The target was an acetyltransferase (GNAT) family protein from Micromonospora.

Target sequence: MPQHAVEVLVEGRDVHFRVAHGTLTLRPTMAGHQFHDHLVDEGHRRQGRGGALVAAACRWADGNRAVLLCTRPTEEALRLLRRHRFFEDRGIWWRYPAPPDPSSSPGLPPPF

Starting minibinder sequence: SNYGLSAEQLREFAGIADDVQQRAVSDDEKSLMKALDEYLKEAGGKVPKKVEKALKQLVKEFAEYVRKLNQ

All structures and mutation effects described here were computed rather than measured in experiments.

Trial 1 introduced L10V+Y65M into the binder, and the variant ranked worse than the starting design, which remained the baseline. In helix 1, V10 still rested against target L108, and in helix 3, M65 kept the tyrosine's contacts with target P28 and F112. Binder R11, however, lost a backbone hydrogen bond to target R90. The smaller side chains may have covered their partners less well, but neither mutation was tested alone.

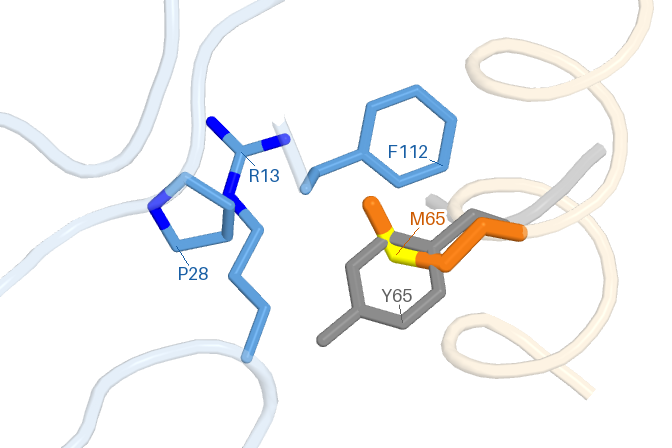
Y65M near target R13, P28 and F112, with the old side chain in gray, the new one in orange and target residues in blue. Only one of the repeated predictions is pictured each time, with dashes for its possible hydrogen bonds; some don't hold up in repeat predictions, and the text doesn't count them.

Trial 2 combined G15H+Q21N in helix 1 and scored far above the baseline. G15 had only grazed target R90 and W94, whereas H15 packed against target D89, R90, I92 and W94 and hydrogen-bonded to both the side chain and backbone of D89. N21 preserved the glutamine's contact with target T29 and its hydrogen bond to the M30 backbone, adding packing against M30. Binder E12 also gained a salt bridge to target R90 as the bond from binder R11 disappeared. Replacing glycine with a ring that can both pack and hydrogen-bond plausibly helped, although the two effects were not separated. Both mutations were carried forward.

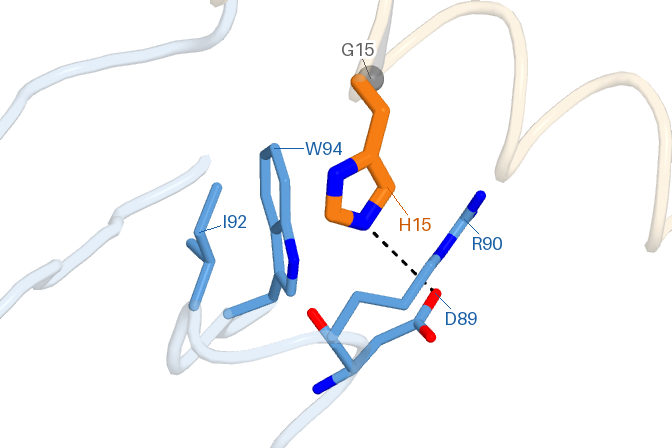
G15H beside target D89, R90, I92 and W94.

Trial 3, D27W+E61V, was strongly disfavored by the calculation. In the baseline, the binder's loop residue D27 formed a salt bridge with target R13, while E61 in helix 3 only brushed target P110 and F112. The variant could not be placed reliably on the target, so there were no new contacts to explain the result, and it was discarded.

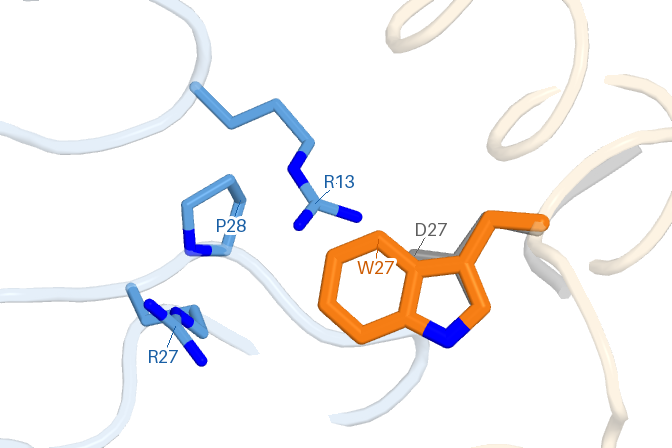
D27W with target R13, R27 and P28.

In trial 4, the predicted effect of D18L in helix 1 was positive. The aspartate had made only marginal contact with target A31, L69 and I92, but the leucine settled against all three and against T29. This largely nonpolar patch probably suited an uncharged side chain with more reach than a short carboxylate, which is costly to withdraw from water. D18L became part of the baseline.

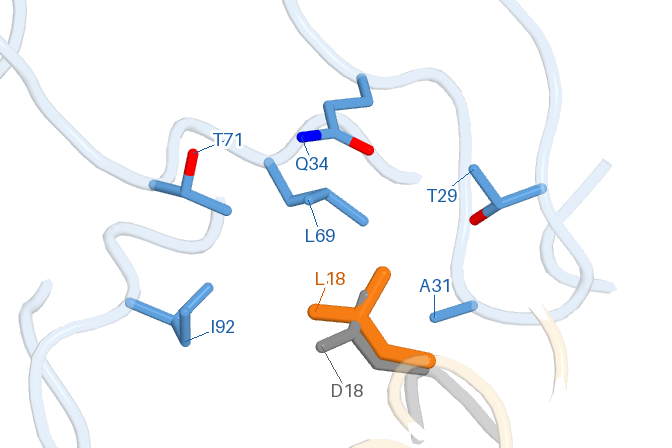
D18L among target T29, A31, Q34, L69, T71 and I92.

Trial 5 tested A14L+N70D, which ranked better than the baseline. In helix 1, A14 had touched only target W94, whereas L14 also reached A31, Y96 and P111. In helix 3, N70 had lacked a consistent partner, and D70 formed a salt bridge with target R13. Elsewhere, binder L10 met target Y96, binder H15 hydrogen-bonded to target W94 and binder V66 met target R13, while binder L18 lost target I92. Fuller hydrophobic packing, the new charge pair or both could account for the gain. Both mutations were kept.

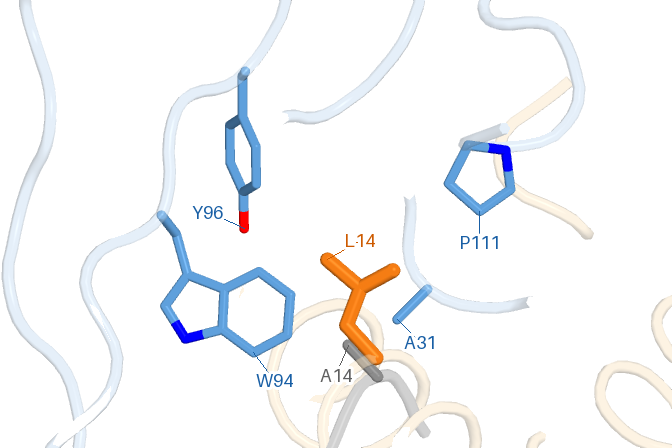
A14L with target A31, W94, Y96 and P111.

Trial 6, L18Q+D27T, scored about level with the baseline and was not adopted. Q18 retained the leucine's contact with target L69 and replaced its packing against target T29 with hydrogen bonds to T29 and Q34. In the binder's loop, T27 offered target R13 a hydrogen bond in place of packing and a salt bridge. Each position seemed to trade one interaction for another, though opposing effects could also have cancelled.

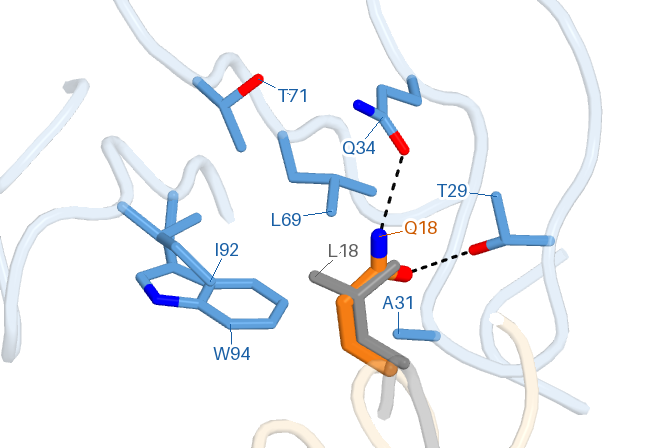
L18Q among target T29, A31, Q34, L69, T71, I92 and W94.

Trial 7 made the single mutation F62L in helix 3, and the predicted effect was strongly negative. F62 had spanned target P28, T29, M30 and F112, but leucine reached only M30 and F112. Binder D70 also lost its salt bridge, binder L10 lost target Y96, and binder L18 shifted from target T29 to I92. These scattered changes suggested that the broad aromatic ring helped seat the whole binder in a way that hydrophobicity alone could not. F62 was retained.

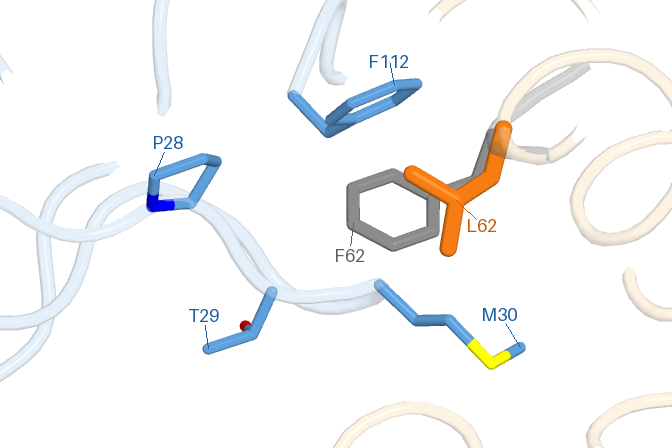
F62L facing target P28, T29, M30 and F112.

Trial 8 paired E12D+L14I in helix 1 and scored below the baseline. D12 maintained the salt bridge to target R90, while I14 held on to target A31 and W94 but lost Y96 and P111. Binder L10 moved from target Y96 to L108, and binder L18 lost target T29. Isoleucine branches closer to the backbone than leucine, which may have limited its reach, although a cost from the shorter acid could not be excluded. Neither mutation was kept.

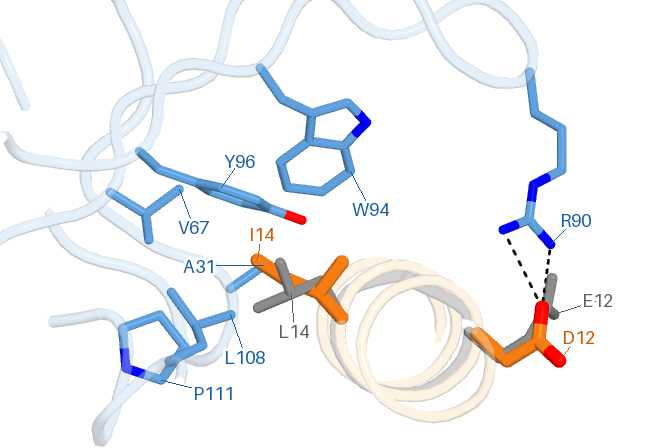
E12D+L14I with target A31, V67, R90, W94, Y96, L108 and P111.

With E12F+L58F, trial 9 ranked far worse. F12 gave up the salt bridge and scarcely reached target R90. In helix 3, F58 kept the leucine's contacts with target M30 and F112 but not P111. Binder L14 also lost target P111, binder V20 lost target M30, and binder L18 exchanged target T29 for I92. The missing charge, crowding by the larger ring at position 58, or both may have been responsible. The baseline stood.

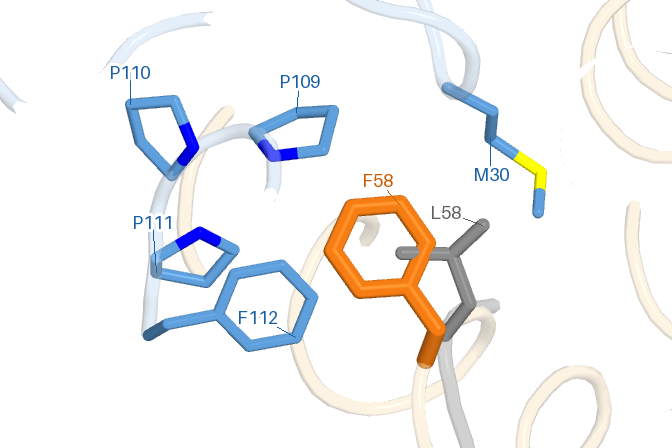
L58F near target M30, P109, P110, P111 and F112.

Trial 10 introduced F13Y+F62I, a pair the calculation heavily disfavored. Binder F13 in helix 1 had only skimmed target P111, whereas F62 had lain across target P28, T29, M30 and F112. No dependable bound arrangement emerged, and the variant was dropped. Given F62L, losing the ring at position 62 was the likelier cause, but the added hydroxyl at position 13 was not tested separately.

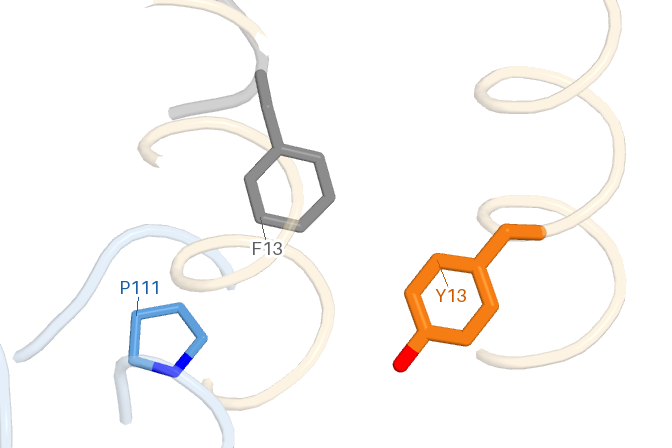
F13Y overlaid on the baseline's pose, next to target P111.

In trial 11, L18F+V59A made no appreciable difference to the ranking. Where L18 had touched target T29 and L69, F18 contacted target A31, Q34, L69, T71 and I92. Meanwhile, shortening V59 in helix 3 nearly removed its contact with target M30. A gain at one site may have offset a loss at the other, or both may have mattered little. The baseline was unchanged.

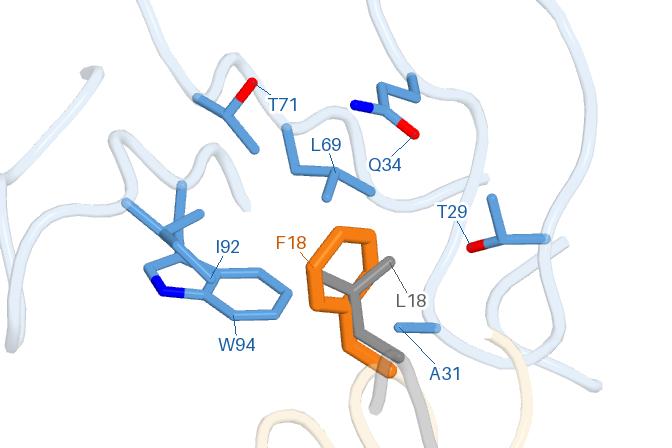
L18F among target T29, A31, Q34, L69, T71, I92 and W94.

Trial 12 tested V66I in helix 3, and the predicted effect was essentially neutral. Valine and isoleucine both leaned against target R13, and the extra carbon found no new partner. Added bulk apparently offered little here, and V66 stayed.

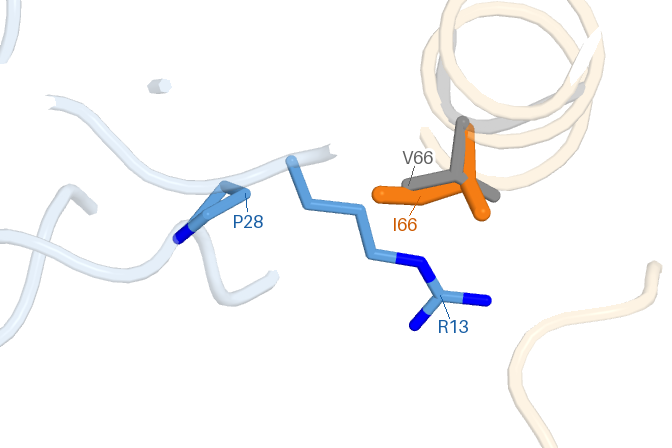
V66I beside target R13 and P28.

Trial 13, Y65N in helix 3, scored far below the baseline and was rejected. The tyrosine had packed against target P28 and F112, and with asparagine the binder's placement became uncertain. Proline and phenylalanine present nonpolar rings that a short, polar amide would probably cover poorly. The milder setback in trial 1, which included methionine here, was also compatible with a preference for a large aromatic side chain.

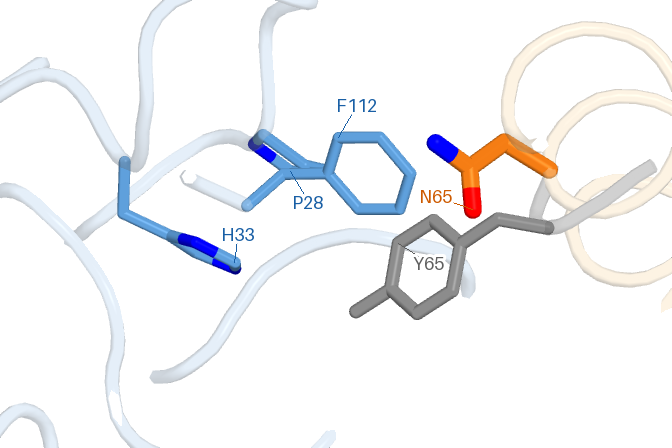
Y65N overlaid on the baseline's pose, with target P28, H33 and F112.

Trial 14 combined N21F+Y65E and ranked far worse, leaving the baseline in place. No trustworthy model of the complex was obtained. Phenylalanine could not supply the side-chain hydrogen bond from N21 to the backbone of target M30, and glutamate put a charge where Y65 had met target P28 and F112. Because replacing Y65 alone had already been very costly, this result said little about position 21 itself.

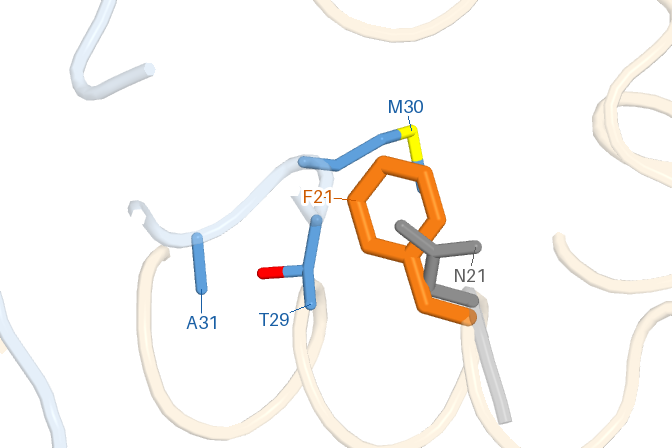
N21F overlaid on the baseline's pose, with target T29, M30 and A31.

Trial 15 placed N2L in the binder's N-terminal loop, with a strongly negative predicted effect. N2 had rested against target L108, so a leucine might have seemed a natural hydrophobic match, yet the variant had no well-defined position on the target. That contact did not explain so large a drop. N2 was kept.

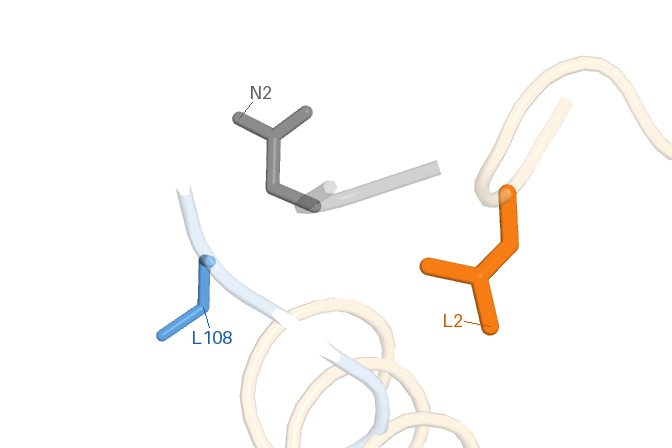
N2L overlaid on the baseline's pose, next to target L108.

Trial 16, D27P+E61S, was neither favored nor disfavored by the calculation and was not carried forward. In the loop, P27 still lay against target R13 but could not form the salt bridge. In helix 3, S61 packed against target F112, which E61 had only brushed, and binder Y65 gained a hydrogen bond to target H33. As in trial 6, the charge at position 27 appeared dispensable, although the new contacts may have compensated for it.

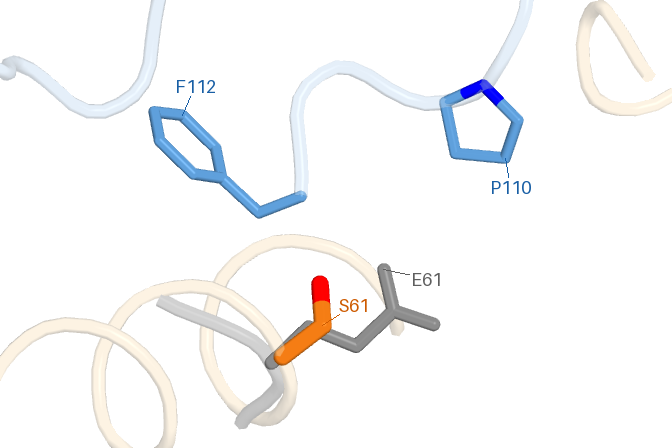
E61S near target P110 and F112.

The best design overall was the baseline established in trial 5. It carried A14L+G15H+D18L+Q21N+N70D, ranked far better than the starting design and had a confidently predicted interface.

Final sequence: SNYGLSAEQLREFLHIALDVNQRAVSDDEKSLMKALDEYLKEAGGKVPKKVEKALKQLVKEFAEYVRKLDQ

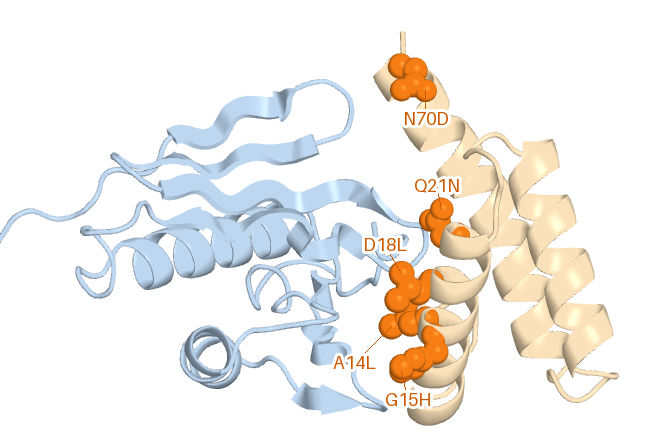
The whole final complex, with the target in pale blue, the binder in pale orange and side chains that differ from the start as orange spheres.

Taken together, the predictions favored a binder that covered target P28, M30 and F112 with helix 3, using aromatic rings at positions 62 and 65 alongside leucine at 58. Single mutations gave the clearest support for the two rings. On helix 1, they favored leucine at 14 reaching target W94, Y96 and P111, histidine at 15 bonding to target D89 and W94, and asparagine at 21 bonding to the target M30 backbone, though each arrived with another mutation. Position 18 did better with leucine than aspartate, and uncharged glutamine and phenylalanine were tolerated in paired changes. Acids at binder positions 12 and 70 complemented target R90 and R13, respectively.

The predictions argued against shrinking F62, putting a small polar or charged residue at 65, or replacing N2 with leucine. They also disfavored L10V+Y65M, E12D+L14I, E12F+L58F and D27W+E61V as pairs. Binder positions 27, 59, 61 and 66 accepted some substitutions, but none brought a predicted gain.